# Fitting a nanobody to a strand and a helix on a phage tail protein

How does one small protein satisfy exposed backbone, hydrophobic side chains and a polar amide all at once? That was the problem posed by a site on a phage-related tail component from Mannheimia haemolytica, where a strand carrying both charged and greasy residues lay beside a helix carrying a glutamine. Covering such a surface strips away water, and the polar groups underneath need new partners.

Here is the target, which may be one domain of the full protein: MITVKFYGHLRKFGTDFRLEVKDTAEAIRALCSQLTGLRETLRDGIYKVRIGKQYLDASALEKGLFYCLKKGQTIHFTLLSKGRKAGVFSKLC

And here is the starting nanobody: QVQLQESGGGLVQPGGSLRLSCAASGTDFSKLAMGWYRQAPGKERELVASISSSGITIYAESVEGRFTISRDNVKNTLYLQMNSLKPEDTAMYYCRDMNTNSWGQGTQVTVSS

Predicted complex (target, then binder):
Amino acid sequence: MITVKFYGHLRKFGTDFRLEVKDTAEAIRALCSQLTGLRETLRDGIYKVRIGKQYLDASALEKGLFYCLKKGQTIHFTLLSKGRKAGVFSKLC
Amino acid sequence: QVQLQESGGGLVQPGGSLRLSCAASGTDFSKLAMGWYRQAPGKERELVASISSSGITIYAESVEGRFTISRDNVKNTLYLQMNSLKPEDTAMYYCRDMNTNSWGQGTQVTVSS
């Protein structure tokens, strides 16, 4: 069981979610498929992703989404800037 | 068009349990992502729990460990087992087909000492 926390305007979808997933990519796909409008919202911004105390910077984000999660880890999503960016989140959803 | 019918709501004391059911008809239930939402007076509907067609579950943190979402694709029924109920769980509970955005009529859950 892992936790996903949404910050800022993402909180309209909920603030804290509990999921049984193996990696961050699976968490994003599950959330996008089950939270109406989330796919579009993630597409329309650039987000900072943190797992525990480890930030996934832009260069490491694509690989870091597939790292195995440990039980009890928390994935944090925070908006860095608005603007559409075709990329990793669009492919996952 | 999917039709959703909730049941199982009621009045219960804090610490009690209820099991909600949502019967689905009019579509292939096994292909749907399904969810339970709740709305307390003066608040917006909020996600309580959801389950994908493949069985991946999502819980609001406030209910994790107390509530269990499940589905029975033979009976075309979605369930919410609610244990350790608190007054803050008092709300109208809605079943939702997340693919078509269809809602049931709701079933009231009231937790009061």

Every structure and binding outcome that follows was predicted by computation, and none was measured. Residues are numbered sequentially along each chain, without an antibody numbering scheme.

In the starting model, the binder's CDR2 spanned both features. Its Ile58 lay against Phe17 and Leu19 of the target strand and Ala30, Leu31 and Gln34 of the helix. Binder Ser50 and the backbone of Ile51 hydrogen-bonded to that glutamine, while binder Tyr59 and Glu61 paired backbone to backbone with target Arg18 and Asp16. From the framework, Leu47 touched target Phe17, and Glu64 formed a salt bridge with target Arg18. From CDR3, Met98 rested on target Gln34, and Arg96 and Asn101 hydrogen-bonded to target Thr36.

A script chose the edits, applying each step to the best design so far, which I'll call the current lead.

## Ile58 to Leu

With Ile58 to Leu applied in CDR2, predicted binding was greatly reduced. Isoleucine had bridged the target's strand and helix, and with leucine the model could no longer place the binder reliably. These side chains are isomers, and both are hydrophobic, but isoleucine branches one carbon closer to the backbone. I would infer that shape mattered here as well as greasiness.

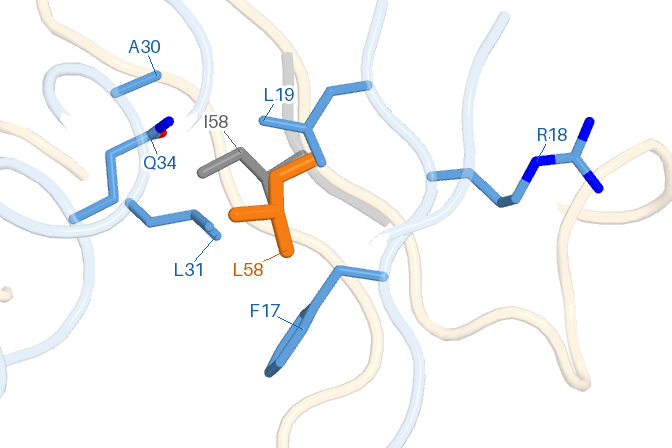
Ile58 to Leu near target Phe17, Leu19, Ala30, Leu31 and Gln34, with the old side chain gray, the new one orange and target residues blue. Here and below, any dashes link polar atoms that lie close in one sampled model; the text follows the consensus of the predictions, so the two can differ.

## Ile56 to Thr and Thr57 to Trp

The sequence containing Ile56 to Thr and Thr57 to Trp was predicted to bind more loosely. Both CDR2 residues had only grazed the target, Ile56 at the helix and Thr57 along the strand. The variant had no dependable binding geometry, and those faint earlier contacts don't tell us which edit was responsible.

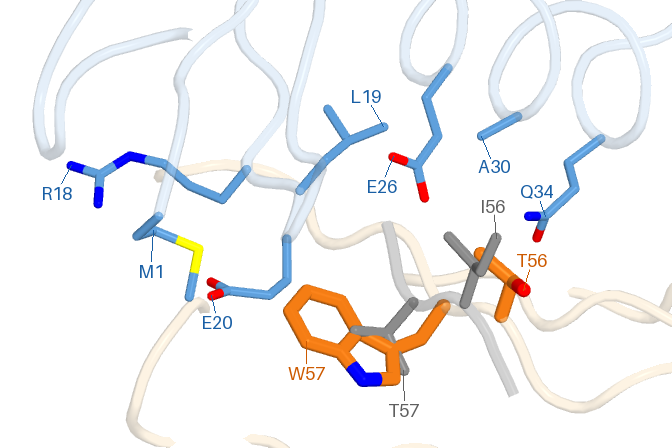
Ile56 to Thr and Thr57 to Trp, with target Arg18, Leu19, Glu20, Glu26, Ala30 and Gln34.

## Ser52 to Thr and Tyr59 to Phe

For the variant with Ser52 to Thr and Tyr59 to Phe, the modelled interface bound far worse. Ser52 had brushed target Gln34, and Tyr59 had held target Arg18 through its backbone. Afterwards, the binder's placement was uncertain. Phenylalanine can offer the same backbone bond, so crowding by threonine's extra methyl is one possibility, though this step couldn't separate the two.

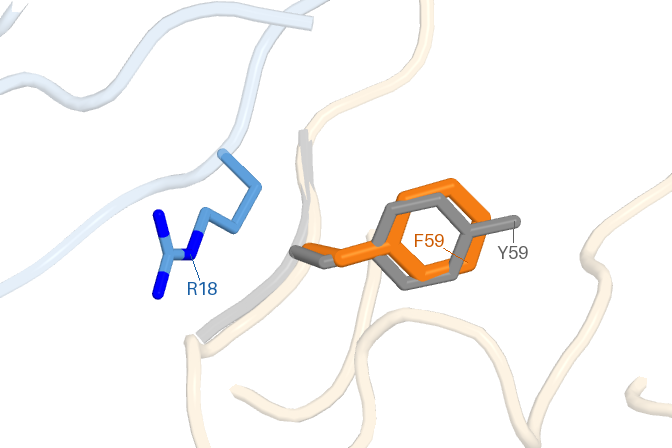
Tyr59 to Phe beside target Arg18.

## Ser50 to Glu and Ile58 to Trp

With Ser50 to Glu and Ile58 to Trp installed, the nanobody was expected to be a far inferior binder. A small hydrogen-bond partner of target Gln34 became long and charged, and the residue between strand and helix became a bulky double ring. No convincing complex emerged. Either edit could have overfilled the centre of the interface.

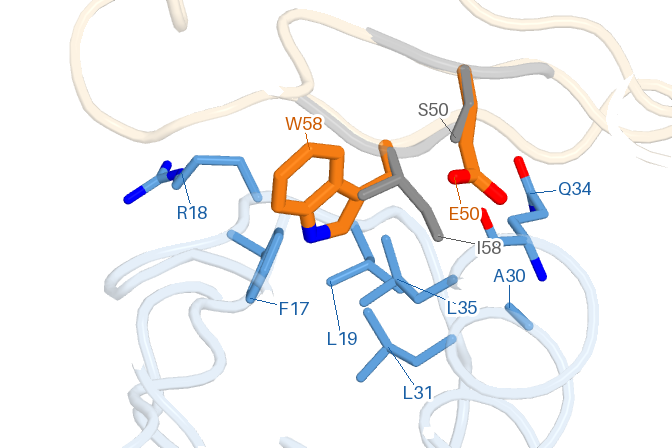
Ser50 to Glu and Ile58 to Trp laid onto the earlier design's pose, with target Phe17, Leu19, Ala30, Leu31 and Gln34.

## Ser50 to Ile and Tyr59 to Trp

Changing Ser50 to Ile and Tyr59 to Trp seemed to hurt badly in the prediction. Isoleucine has no hydroxyl to offer target Gln34, and tryptophan enlarged the residue paired with target Arg18. Covering an amide while removing its partner is usually costly, but without a trustworthy pose, that remained a guess.

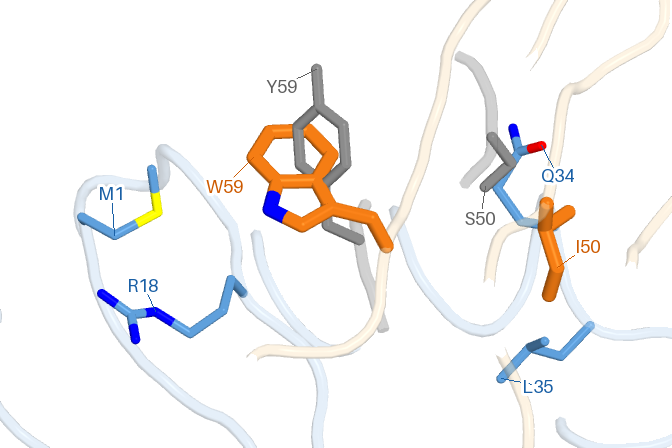
Ser50 to Ile and Tyr59 to Trp, with target Met1, Arg18, Gln34 and Leu35.

## Ile56 to His and Tyr59 to Val

With Ile56 to His and Tyr59 to Val applied, computed binding was reduced. A polar ring replaced the side chain that had skimmed target Glu26, Ala30 and Gln34, while the backbone partner of target Arg18 lost its aromatic ring. The new contacts were too uncertain to interpret, and the starting design remained the current lead.

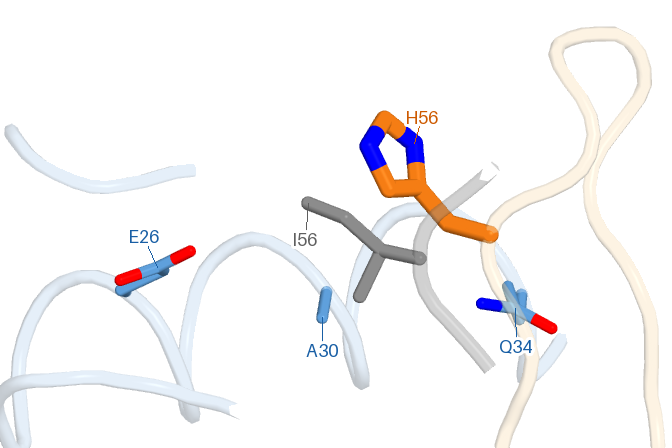
Ile56 to His near target Glu26, Ala30 and Gln34.

## Met98 to Ile

The sequence containing Met98 to Ile was predicted to bind far more tightly, and it became the current lead. This CDR3 position rested against target Gln34 both before and after, so the contacts alone don't explain the gain. Methionine is flexible, and the shorter, branched isoleucine may have provided similar packing while giving up less freedom on binding.

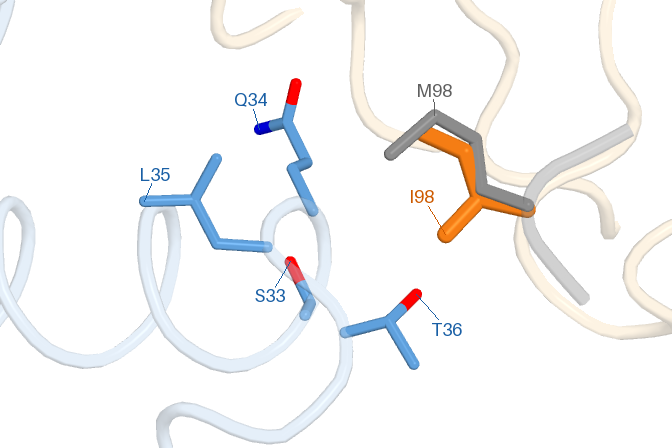
Met98 to Ile, with target Ser33, Gln34, Leu35 and Thr36.

## Ser50 to Asn

For the Ser50 to Asn variant, the modelled interface bound far worse. Serine had both touched and hydrogen-bonded to target Gln34, and with asparagine there was no reliable docking. Notice that this edit came alone, and that asparagine is a capable hydrogen bonder. Polarity was apparently insufficient without suitable size and geometry.

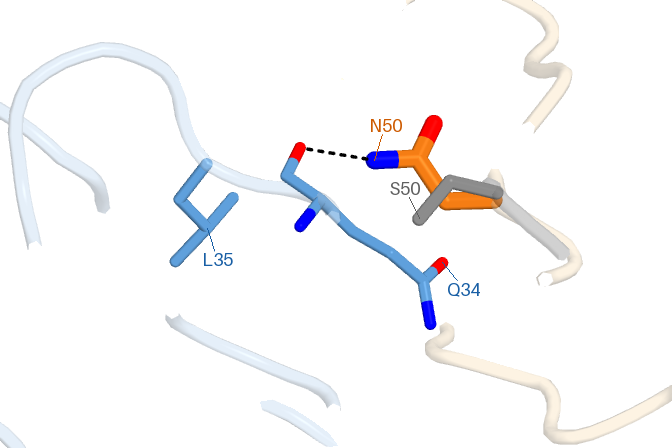
Ser50 to Asn beside target Gln34 and Leu35.

## Thr100 to Ser

With Thr100 to Ser installed, the nanobody was predicted to be a roughly equivalent binder. Neither residue made a lasting contact with the target from this CDR3 position, so the missing methyl presumably mattered little. The edit was not kept.

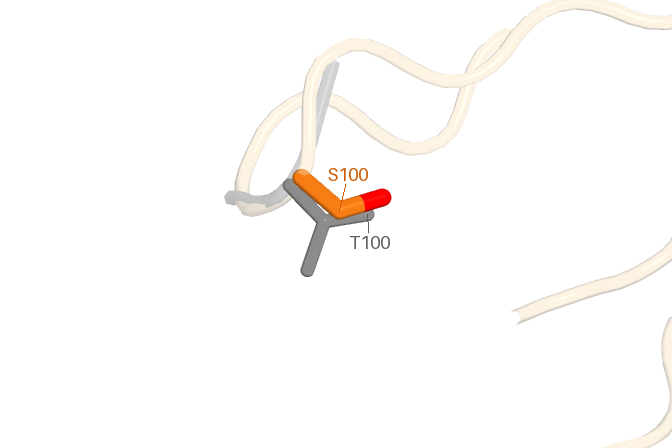
Thr100 to Ser, with no target residue close enough to draw.

## Ser52 to Ala and Ile98 to Leu

Changing Ser52 to Ala and Ile98 to Leu seemed to hurt predicted binding. Position 52 still brushed target Gln34 and position 98 still leaned on it, so the contacts offered no explanation. A preference for isoleucine's shape at 98 would fit both this result and the methionine comparison, but the alanine could also have been responsible.

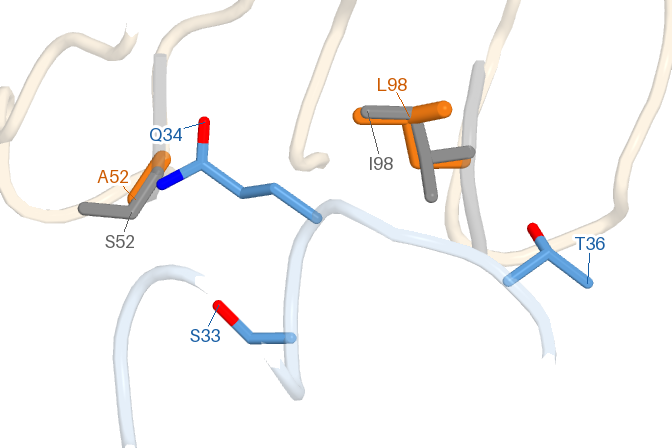
Ser52 to Ala and Ile98 to Leu, with target Ser33, Gln34 and Thr36.

## Ser52 to Gly and Tyr59 to Phe

With Ser52 to Gly and Tyr59 to Phe applied, predicted binding was enhanced, and both edits joined Ile98 in the current lead. Glycine kept a faint contact with target Gln34 and lost one with target Ser33. Phenylalanine preserved the backbone bond to target Arg18.

Recall that this same phenylalanine had fared very poorly alongside Thr52. That suggests position 52 benefited from minimal bulk or from glycine's backbone freedom. However, position 98 also differed between those steps, and neither edit was tested alone.

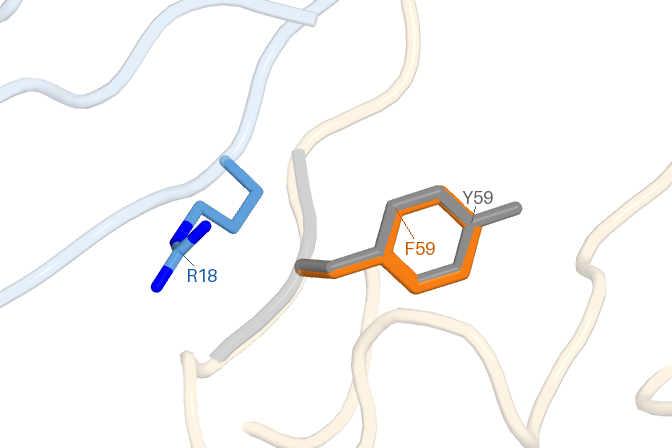
Tyr59 to Phe next to target Arg18.

## Ile56 to Val

The sequence containing Ile56 to Val bound with about the same tightness in the prediction. In the current lead, Ile56 lay against target Glu26 and made a backbone hydrogen bond to target Gln34. Valine kept that bond and lay against target Ala30 instead, apparently an even trade along the helix. Isoleucine stayed.

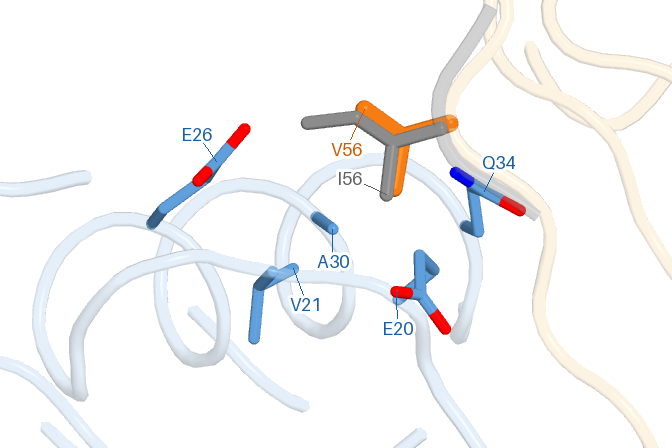
Ile56 to Val, with target Glu20, Val21, Glu26, Ala30 and Gln34.

## Ser54 to Asp and Arg96 to Lys

For the variant with Ser54 to Asp and Arg96 to Lys, the modelled interface bound better, and both edits entered the current lead. Position 54, in CDR2, had no persistent target contact either way. In CDR3, lysine hydrogen-bonded to target Thr36 just as arginine had. The smaller charged group may have suited that target loop, but the contacts neither explain the gain nor assign it to one edit.

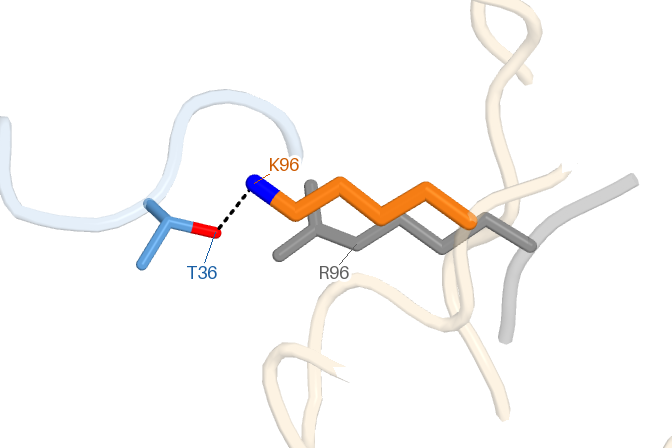
Arg96 to Lys beside target Thr36.

## Phe59 to Asp and Asn101 to Tyr

With Phe59 to Asp and Asn101 to Tyr installed, the nanobody was expected to be a far inferior binder. Aspartate kept the backbone bond to target Arg18, while Tyr101 lost asparagine's light touch on target Thr36. Binder Glu64 stopped packing against target Met1 and Arg18.

Other changes looked favorable. Binder Glu61 gained a salt bridge to target Arg18 and escaped the like charge of target Asp16, and binder Ile98 gained a backbone bond to target Thr36. Perhaps losing the ring at 59, or adding one at 101, outweighed all that.

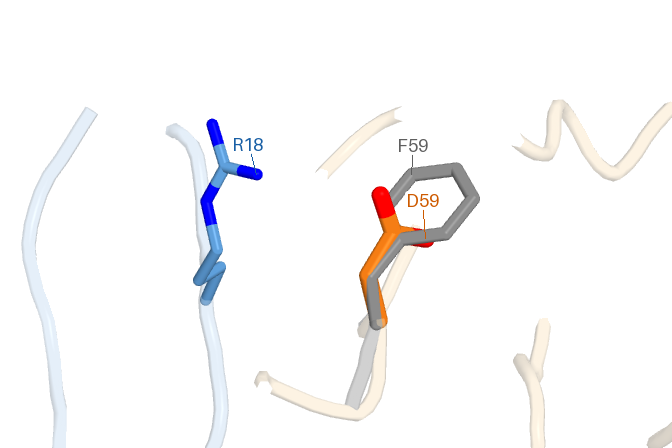
Phe59 to Asp beside target Arg18.

## Gly52 to Phe and Ile58 to Val

Changing Gly52 to Phe and Ile58 to Val seemed to hurt computed binding severely. One edit put a large ring where glycine had just reached target Gln34, and the other shortened the side chain covering the target's hydrophobic patch. The model settled on no credible arrangement. Crowding at 52 and underfilling at 58 were both plausible.

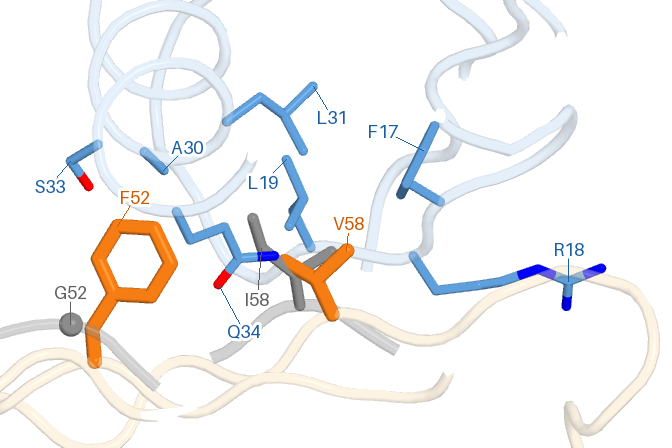
Gly52 to Phe and Ile58 to Val, with target Phe17, Leu19, Ala30, Leu31, Ser33 and Gln34.

## Ser50 to Thr

With Ser50 to Thr applied, predicted binding was roughly maintained. Threonine kept both the hydrogen bond and the packing with target Gln34, although binder Leu47 lost contact with target Phe17. Set beside asparagine, this suggests that a hydroxyl close to the backbone was the useful feature. The current lead retained serine.

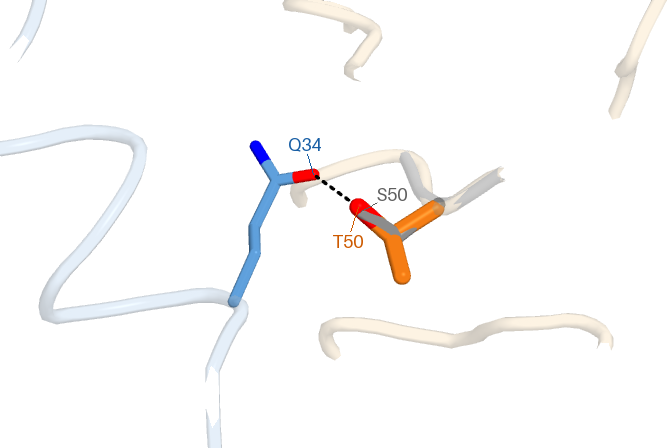
Ser50 to Thr beside target Gln34.

## Ala33 to Ser and Ser50 to Arg

The sequence containing Ala33 to Ser and Ser50 to Arg was predicted to bind far more loosely. The binder's Ala33, in CDR1, had only skimmed target Ser33 and Gln34, and the variant couldn't be positioned with confidence. I suspect the long arginine, which replaced the glutamine's compact hydroxyl partner, but the edits weren't separated.

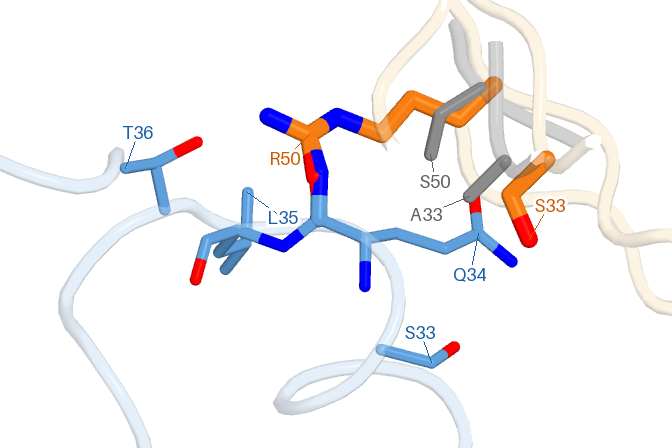
Binder Ala33 to Ser and Ser50 to Arg, with target Ser33, Gln34, Leu35 and Thr36.

## Ile56 to Arg and Phe59 to Trp

For the variant with Ile56 to Arg and Phe59 to Trp, the modelled interface bound worse. Yet arginine kept isoleucine's contacts and added a salt bridge to target Glu26, packing against target Ala30 and a hydrogen bond to the backbone of target Glu20. Tryptophan kept the backbone bond to target Arg18 and also leaned on that residue.

Elsewhere, binder Ile98 gained a backbone bond to target Thr36, and binder Glu64 left target Met1. These contacts don't account for the decline, though desolvating and ordering a long charged side chain can cost more than its bonds repay.

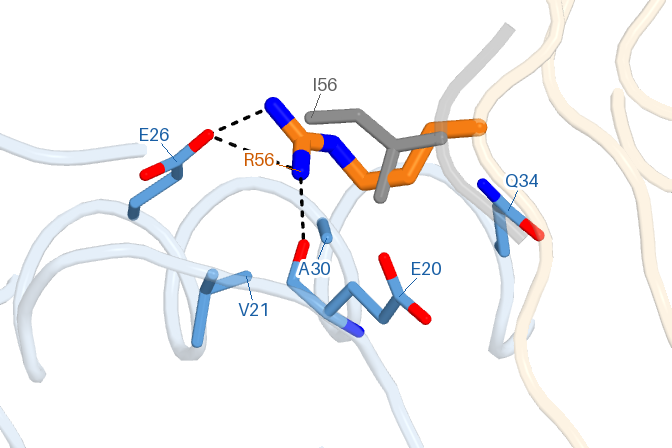
Ile56 to Arg, with target Glu20, Val21, Glu26, Ala30 and Gln34.

## Thr57 to Asp

With Thr57 to Asp installed, the nanobody was predicted to be about an equivalent binder. Both residues only grazed target Arg18, Leu19 and Glu20, so the new charge probably stayed largely in water. Neighbouring binder Ile56 gained contact with target Val21 and Ala30 without evident benefit, and the edit was not kept.

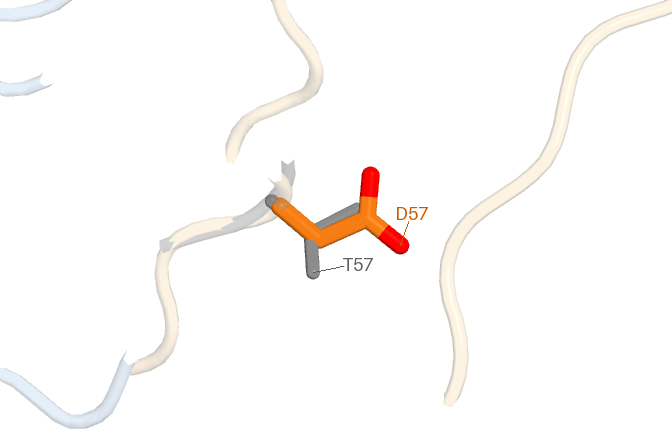
Thr57 to Asp, with no target residue near enough to be drawn.

## What this target wants from a binder

The best design overall carried Ser52 to Gly, Ser54 to Asp, Tyr59 to Phe, Arg96 to Lys and Met98 to Ile. It was predicted to bind far better than the start, with a confidently modelled interface.

Here is its sequence: QVQLQESGGGLVQPGGSLRLSCAASGTDFSKLAMGWYRQAPGKERELVASIGSDGITIFAESVEGRFTISRDNVKNTLYLQMNSLKPEDTAMYYCKDINTNSWGQGTQVTVSS

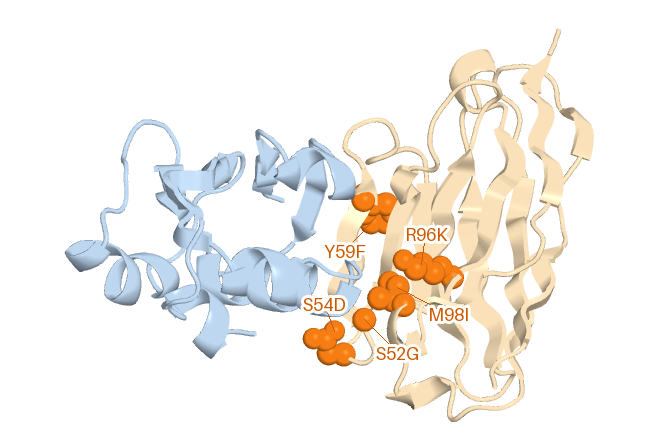
The whole final complex, with the target pale blue, the binder pale orange and the side chains that differ from the start as orange spheres.

So what did the predictions favor? At the centre, they favored isoleucine at binder position 58, over target Phe17, Leu19, Ala30 and Leu31. Around target Gln34, they favored serine or threonine at binder position 50 and isoleucine at 98, the only improvement traced to a single edit.

They also favored binder Gly52 with Phe59, and Asp54 with Lys96, each supported only as a pair. In that design, binder Phe59 and Glu61 held the target strand through backbone bonds, Glu64 paired with target Arg18, and Lys96 reached target Thr36. The binder's edges were more forgiving, accepting Val56, Asp57 or Ser100.

The predictions argued against reshaping binder position 58, even to leucine, and against anything larger than threonine at 50. More tentatively, they discouraged bulk at 52 and tryptophan, valine or aspartate at 59. Added salt bridges were no guarantee of progress, and the favored designs kept compact, closely fitting side chains around the target's Gln34.